Researcher: What is the target?

Modeller: S-adenosylmethionine decarboxylase proenzyme, the precursor of an enzyme of polyamine synthesis. The sequence may cover just one domain of it.

Researcher: The target sequence is MNALGTHVLVELRDCNADALDDLQNVESTLIDTARRIGATIIGHAFHQFSPQGVTGVVIIAESHICIHTWPEHGYAAVDIFTCGDTSRLEEATQHIADAFGSQDRSVVTLQRGQMDASVSAVTRSEHDLAGVAGS

The starting design, a 64-residue minibinder, is SSEEEEEELSEELLELLIAWARINIKFFEFMLEKAEDNPEKKEILKQVIKFAADMEQEFEDALS

This is the structural model for those sequences.
Amino acid sequence: MNALGTHVLVELRDCNADALDDLQNVESTLIDTARRIGATIIGHAFHQFSPQGVTGVVIIAESHICIHTWPEHGYAAVDIFTCGDTSRLEEATQHIADAFGSQDRSVVTLQRGQMDASVSAVTRSEHDLAGVAGS
Amino acid sequence: SSEEEEEELSEELLELLIAWARINIKFFEFMLEKAEDNPEKKEILKQVIKFAADMEQEFEDALS
């Protein structure tokens, strides 16, 4: 069965710590990311942790974009789930990486369905996997 | 070697996805407790927590 949504998981490494610890910068980056993928933003919530770090979510019509930052490690974890047009996801991922100055990243892309075939449909998108047979 | 073979998600990847969902639940539940006087943010946080919990369950089922 066709995938009902695309889930992108991004680990950003070697980020600029100040950019990751700036609540307004993180918030504006995720909002801009939602706009780049053509999503309709419904709401958002962001929180600045002490002594550092930001966690946030942008709720979009089809799902959400989440981020967690660890400025002390130059690291951010981002996930994007969208049922919409996926043609701009690579551009969006690059935008996030650029916004935080990331020099090293990992990206996993999954195709997800609402039906019993969701795991099988994801395996057919071998762009997401280096799986045992793919190496 | 054939690099075109289709495979199920590896056990390692499924465990990563489950851990990712659990991180989302943990952090957003913390934010929910801190958002006691902001009902609009509470609704946003409850929504994302539910999505993460559903995601965790889906991948746990796939792992089993």

What is the site like?

Modeller: It is mostly the face of a β-sheet, with some neighbouring loops. Nonpolar target residues such as L9, V57, I59 and L110 lie among polar ones such as H68, D79 and R112, and the binder lays two helices across them. All the structures and binding effects here come from calculation rather than measurement.

Researcher: Each step is compared with the running best, initially the starting design. What happens with L17Y in helix 1 and V48L in helix 2?

Modeller: Predicted binding is greatly reduced. Binder L17 lies against target L9 and L110, and binder V48 against target V57, but the variant has no reliable placement. Both swaps add bulk, so crowding is plausible, though either could be responsible.

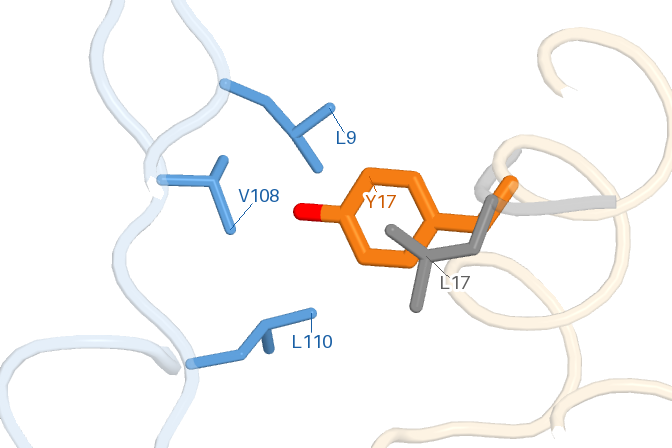
L17Y near target L9, V108 and L110, with the variant laid onto the earlier pose, the old side chain gray, the new one orange and target residues blue. Throughout, dashed lines are the polar contacts of just the one model drawn; the discussion ignores those that don't recur across predictions.

Researcher: And E3S with E58L?

Modeller: The calculation strongly disfavors the pair. Binder E3 has no consistent partner, whereas E58 forms a salt bridge with target R112, which leucine cannot do. The variant's position becomes uncertain. Losing the charge pair is the likelier cause, but it is not tested alone.

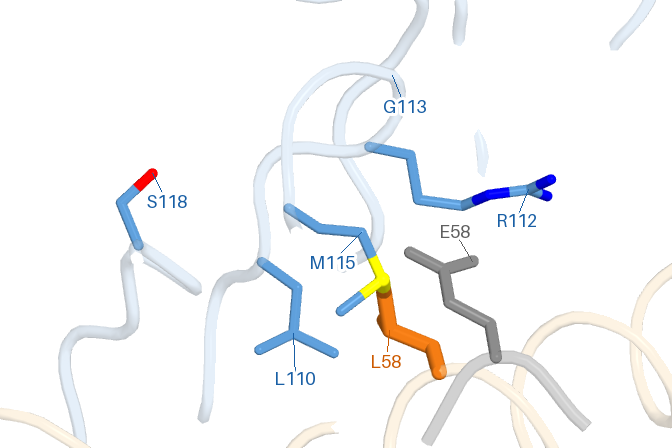
E58L with target L110, R112 and M115.

Researcher: What about E7D and F27D, both in helix 1?

Modeller: Computed binding probably goes down. Binder position 7 only grazes the target either way. Binder F27 rests on target F49, T55, H68 and W70. Aspartate loses W70 but keeps the others and hydrogen-bonds to T55 and H68. Those bonds may not repay the cost of putting a charge among aromatic rings.

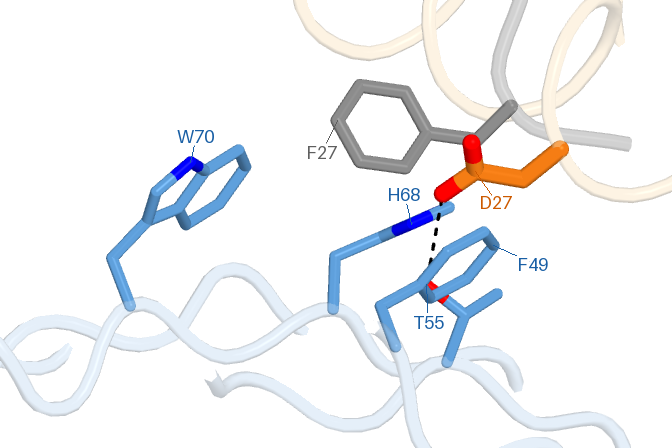
F27D among target F49, T55, H68 and W70.

Researcher: How does E7R with N24A fare?

Modeller: It is predicted to be highly deleterious, and no dependable pose emerges. Binder N24 hydrogen-bonds to target H68 and D79, which alanine's methyl group cannot do. That looks more important than the change at peripheral E7, although the two effects are not separated.

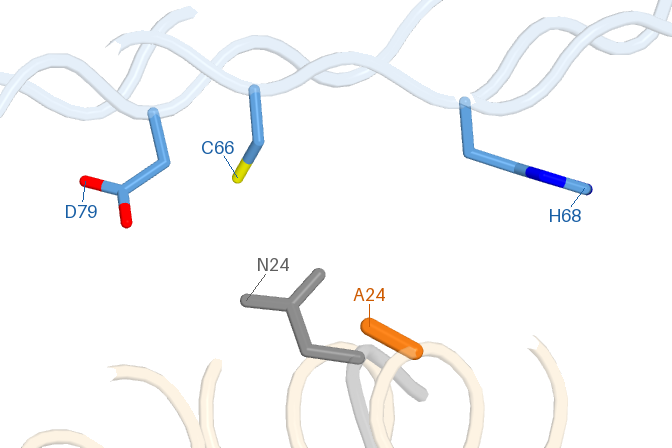
N24A beside target C66, H68 and D79.

Researcher: What comes of F30Y in helix 1 and F59Y in helix 2?

Modeller: Predicted binding is improved, and both swaps enter the running best. Binder F30 touches target H47 and F49, while Y30 keeps only F49. Binder F59 brushes target L110, and Y59 brushes H7 too, as binder M55 loses its contact with H7. Hydroxyls may suit these partly polar surroundings, but the contacts do not clearly explain the gain.

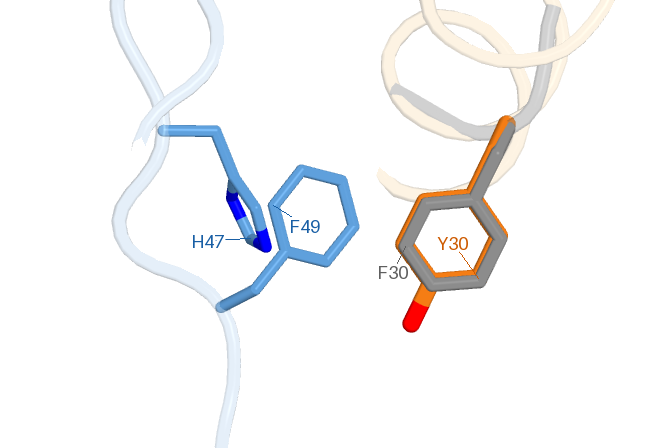
F30Y next to target H47 and F49.

Researcher: What does F27E do by itself?

Modeller: Computed binding goes down sharply. In the running best, binder F27 meets target F49, T55 and H68, and glutamate loses T55. Together with the more tentative aspartate result, this suggests that the patch prefers a broad nonpolar ring to a carboxylate, which is costly to take out of water.

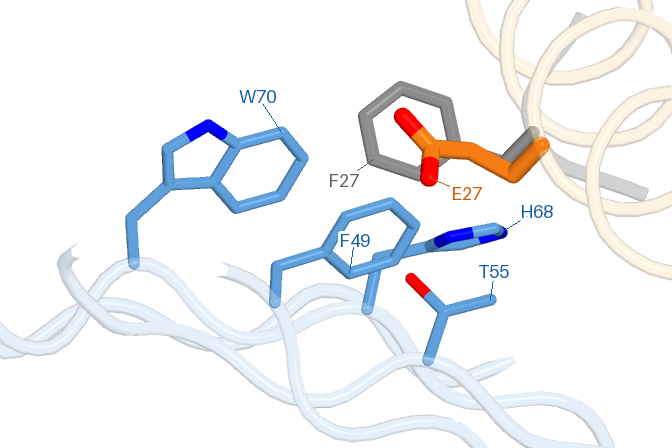
F27E with target F49, T55, H68 and W70.

Researcher: And N24T?

Modeller: The calculation disfavors it. Threonine keeps the hydrogen bond to target H68 but loses the one to D79. The binder shifts, its W20 leaving target A77 and V78 and meeting H7, and its I23 leaving H68. Asparagine's longer amide seems able to bridge two partners where a hydroxyl serves just one.

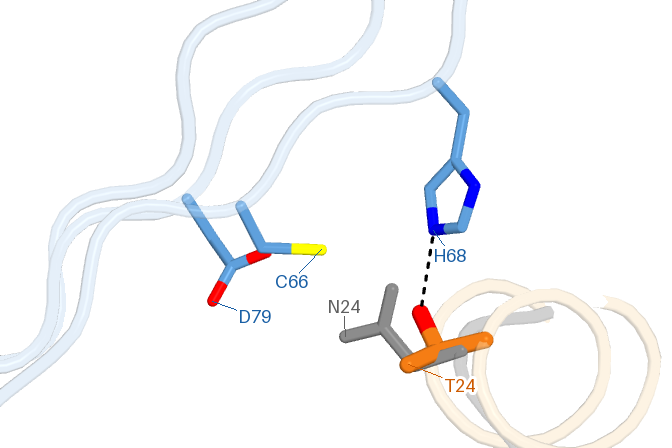
N24T near target C66, H68 and D79.

Researcher: What about N24F at the same position?

Modeller: Predicted binding is reduced. The ring lies against target C66, I67, A77 and D79, but both hydrogen bonds are gone. Binder W20 also loses its packing against target D79, and binder I23 and F28 lose H68. Added nonpolar surface apparently cannot replace a polar match here.

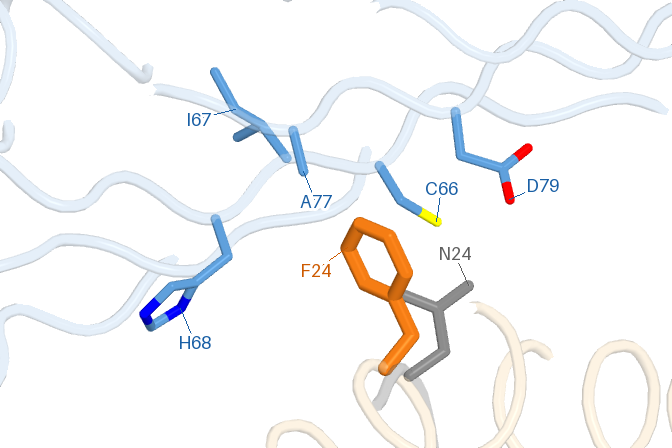
F24 and the N24 it replaces, with target C66, I67, H68, A77 and D79.

Researcher: What is the effect of F28L?

Modeller: It is predicted to be deleterious. Binder F28 covers target T55, G56, V57, C66 and H68, while leucine makes only glancing contact with T55 and C66. Since glycine has no side chain, G56 presumably leaves a hollow in the sheet that a flat ring fills better.

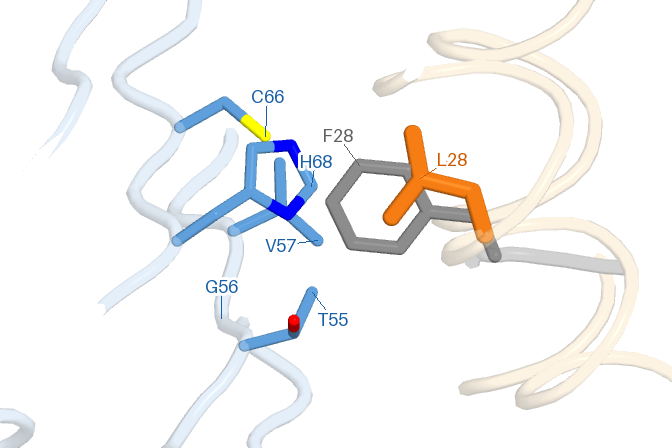
F28L over target T55, G56, V57, C66 and H68.

Researcher: And E7S together with I44Y in helix 2?

Modeller: Computed binding falls a long way, and the variant cannot be placed with confidence. Binder E7 only skims target S118, but binder I44 sits against target G43, H44 and I59. Tyrosine may be too long for that spot, though E7S could contribute.

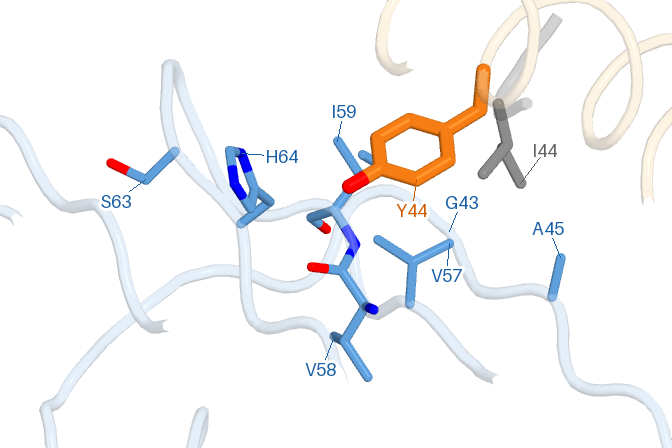
I44Y near target G43, A45, V57 and I59, with the variant laid onto the earlier pose.

Researcher: How about F28T with K41E?

Modeller: This pair is strongly disfavored by the calculation, with no trustworthy pose. Threonine is much smaller than the binder ring that spans target T55, G56, V57, C66 and H68, so a loss fits the leucine result. K41E also reverses the binder's charge beside target A45, and its share is unknown.

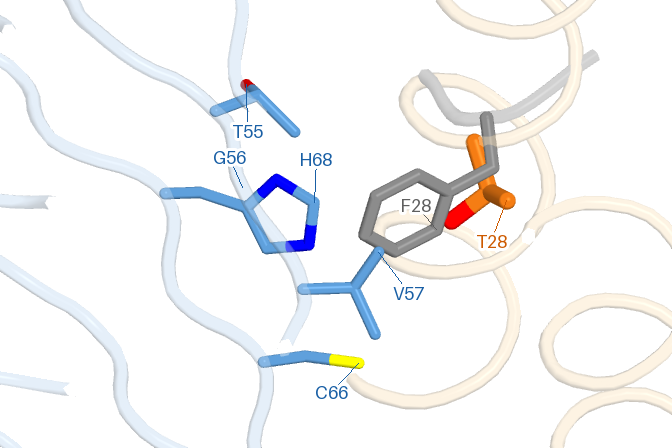
F28T with target T55, G56, V57, C66 and H68.

Researcher: What happens with I23E and Y59N?

Modeller: Predicted binding is much reduced. Binder I23 leans on target H68, whereas glutamate finds no lasting contact. Binder N59 trades tyrosine's light touch on target H7 and L110 for a hydrogen bond to R112, and binder M55 regains H7. The new contacts seem not to offset the lost nonpolar surface, but neither swap can be singled out.

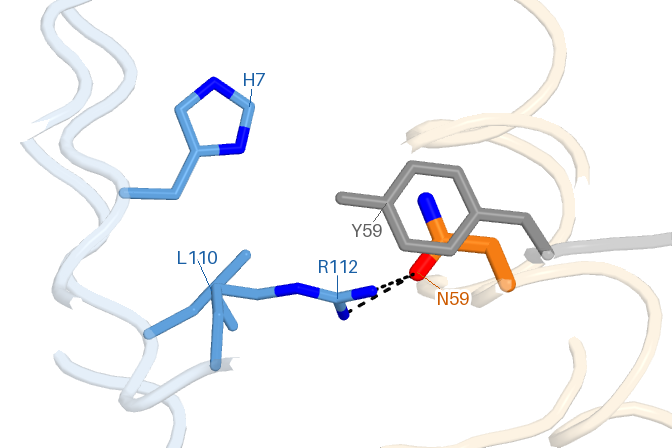
Y59N near target H7, L110 and R112.

Researcher: And V48A with F51Y, both in helix 2?

Modeller: They are predicted to be about neutral, so the running best stays. Alanine still reaches target V57. Binder F51 touches target H64 and F81, while Y51 touches I59, S63 and H64. As the pose shifts, binder M55 gains target H7, but binder W20, I23 and F28 lose target V78, H68 and G56 respectively. Gains and losses may cancel.

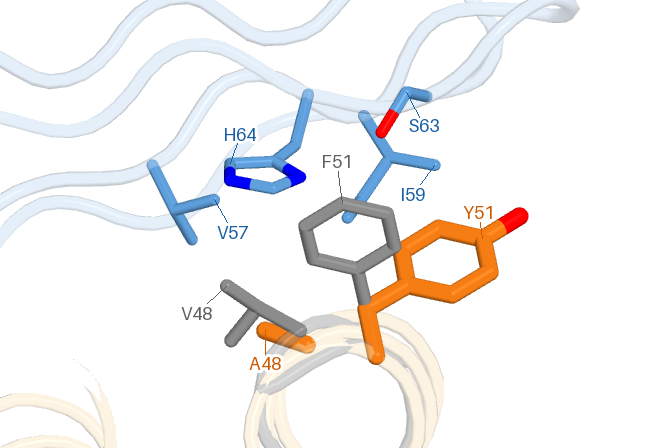
F51Y and V48A with target V57, I59, S63 and H64, the old binder laid onto the new pose.

Researcher: What do Q47M and M55Y do?

Modeller: Computed binding goes up, and both are carried forward. Binder position 47 keeps its contact with target I59, now through a nonpolar side chain. Binder M55 lies on target R112, whereas Y55 meets the rings of H7 and F81. The pose adjusts: binder Y59 settles onto target L110 and R112, binder F51 exchanges target F81 for I59, and binder I23 loses target H68. A better nonpolar and aromatic fit is plausible, with credit belonging to the pair.

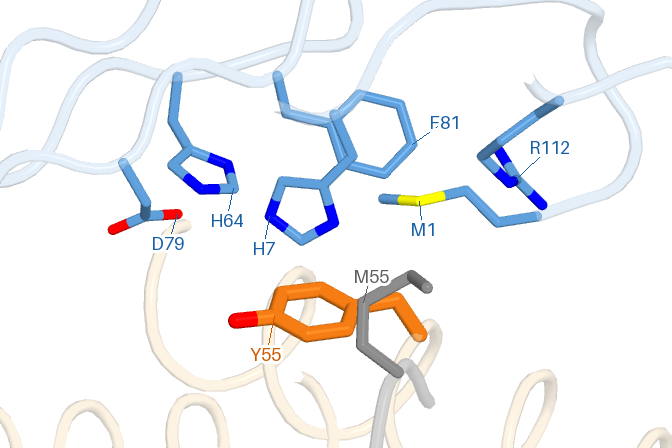
M55Y among target H7, H64, D79, F81 and R112.

Researcher: And M47F with V48F?

Modeller: The calculation disfavors them. Binder F47 still touches target I59, and F48 extends beyond target V57 to I59, H64 and C66. However, binder F51 trades target I59 for F81, and binder Y59 loses target R112. The added rings may displace their neighbours, so wider contact need not mean a better fit.

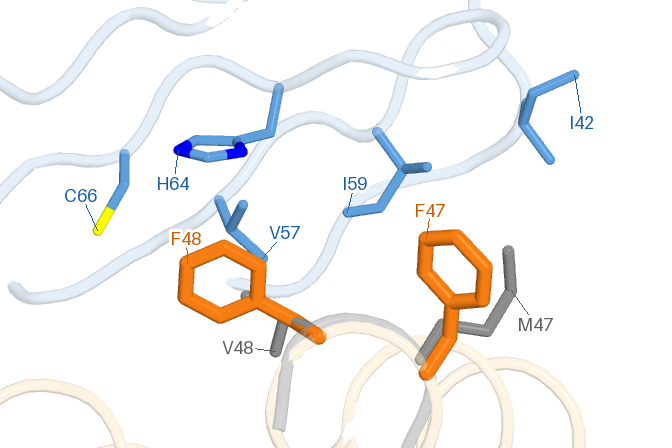
V48F and M47F with target I42, V57, I59, H64 and C66.

Researcher: What about K41R, in helix 2?

Modeller: It is predicted to be beneficial and joins the running best. Arginine keeps lysine's contact with target A45 and adds a hydrogen bond to the backbone of target F46. Its longer reach and guanidinium group suit a backbone carbonyl, and this bond probably explains the gain.

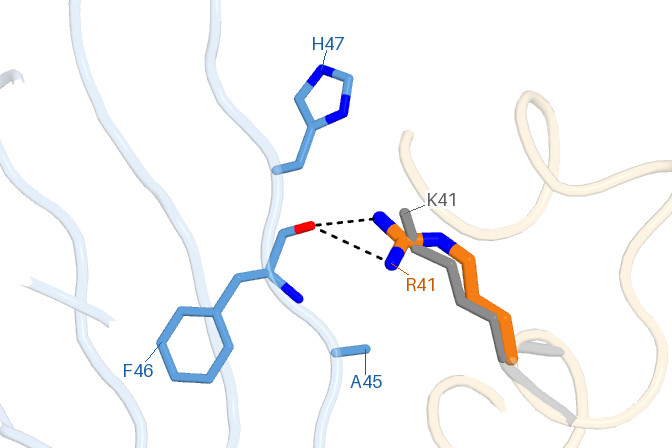
K41R beside target A45, F46 and H47.

Researcher: How does L13Q in helix 1 fare?

Modeller: Predicted binding is reduced. Binder L13 nestles among target V108, L110 and V119, while glutamine holds no stable contact. The binder moves, its S10 losing target V119 and its W20 losing H68. New contacts, such as binder L17 with target L9, apparently do not compensate. A polar amide seems ill suited to this aliphatic cluster.

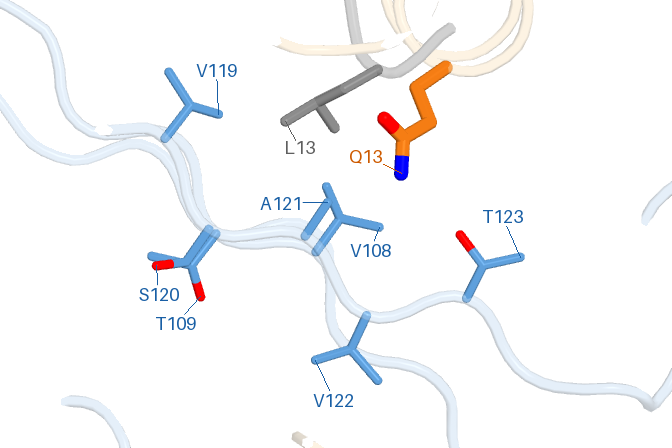
L13Q near target V108, T109, V119 and V122.

Researcher: And I23L with F51Y?

Modeller: Predicted binding is essentially unchanged, and neither swap is kept. Binder I23 only grazes target H68, and leucine grazes H68 and W70. Binder F51, now against target S63, H64 and F81, gives way to a tyrosine against I59 and H64. Either ring seems acceptable there, although tyrosine never appears as a lone swap.

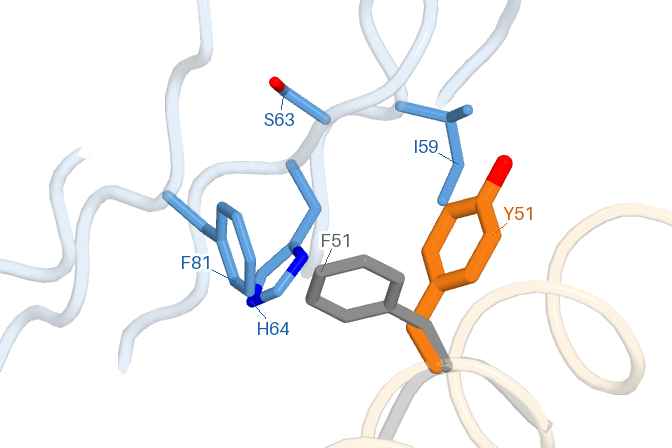
F51Y with target I59, S63, H64 and F81.

Researcher: Which design is best overall?

Modeller: The one carrying F30Y, K41R, Q47M, M55Y and F59Y. Its computed binding is far better than the starting design's, and its interface is predicted with confidence.

Its sequence is SSEEEEEELSEELLELLIAWARINIKFFEYMLEKAEDNPERKEILKMVIKFAADYEQEYEDALS

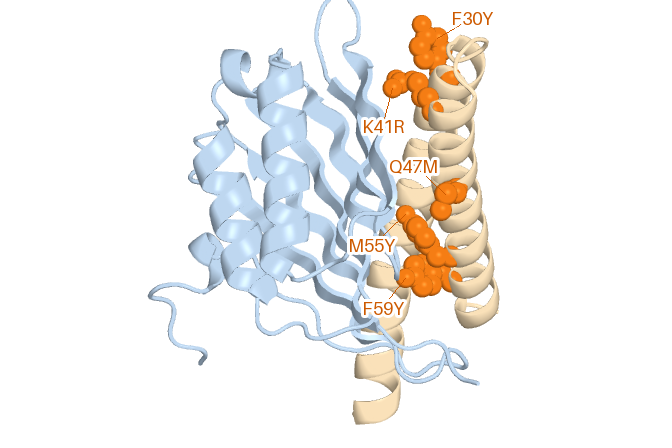
The whole final complex, with the target pale blue, the binder pale orange and side chains that differ from the start as orange spheres.

Researcher: What does this target want from a binder?

Modeller: In helix 1, the predictions favor aromatic rings at binder positions 27 and 28, covering target F49, T55, G56, V57 and H68, and a nonpolar L13 against target V108, L110 and V119. Between these patches, they favor binder N24 bridging target H68 and D79. Binder W20 also bonds to target D79, and binder M31 covers target A45 to H47, though neither is varied.

In helix 2, they favor binder R41 reaching the backbone of target F46. Evidence from paired swaps supports binder M47 on target I59, binder Y55 and Y59 near target H7, and Y30 back in helix 1. It also supports keeping binder E58 opposite target R112 and an aromatic ring at binder position 51.

The predictions argue against acids at binder position 27, smaller side chains at 28, a polar amide at 13 and replacing N24. Less certainly, since those swaps come in pairs, they also disfavor extra bulk at binder positions 17, 44 and 48.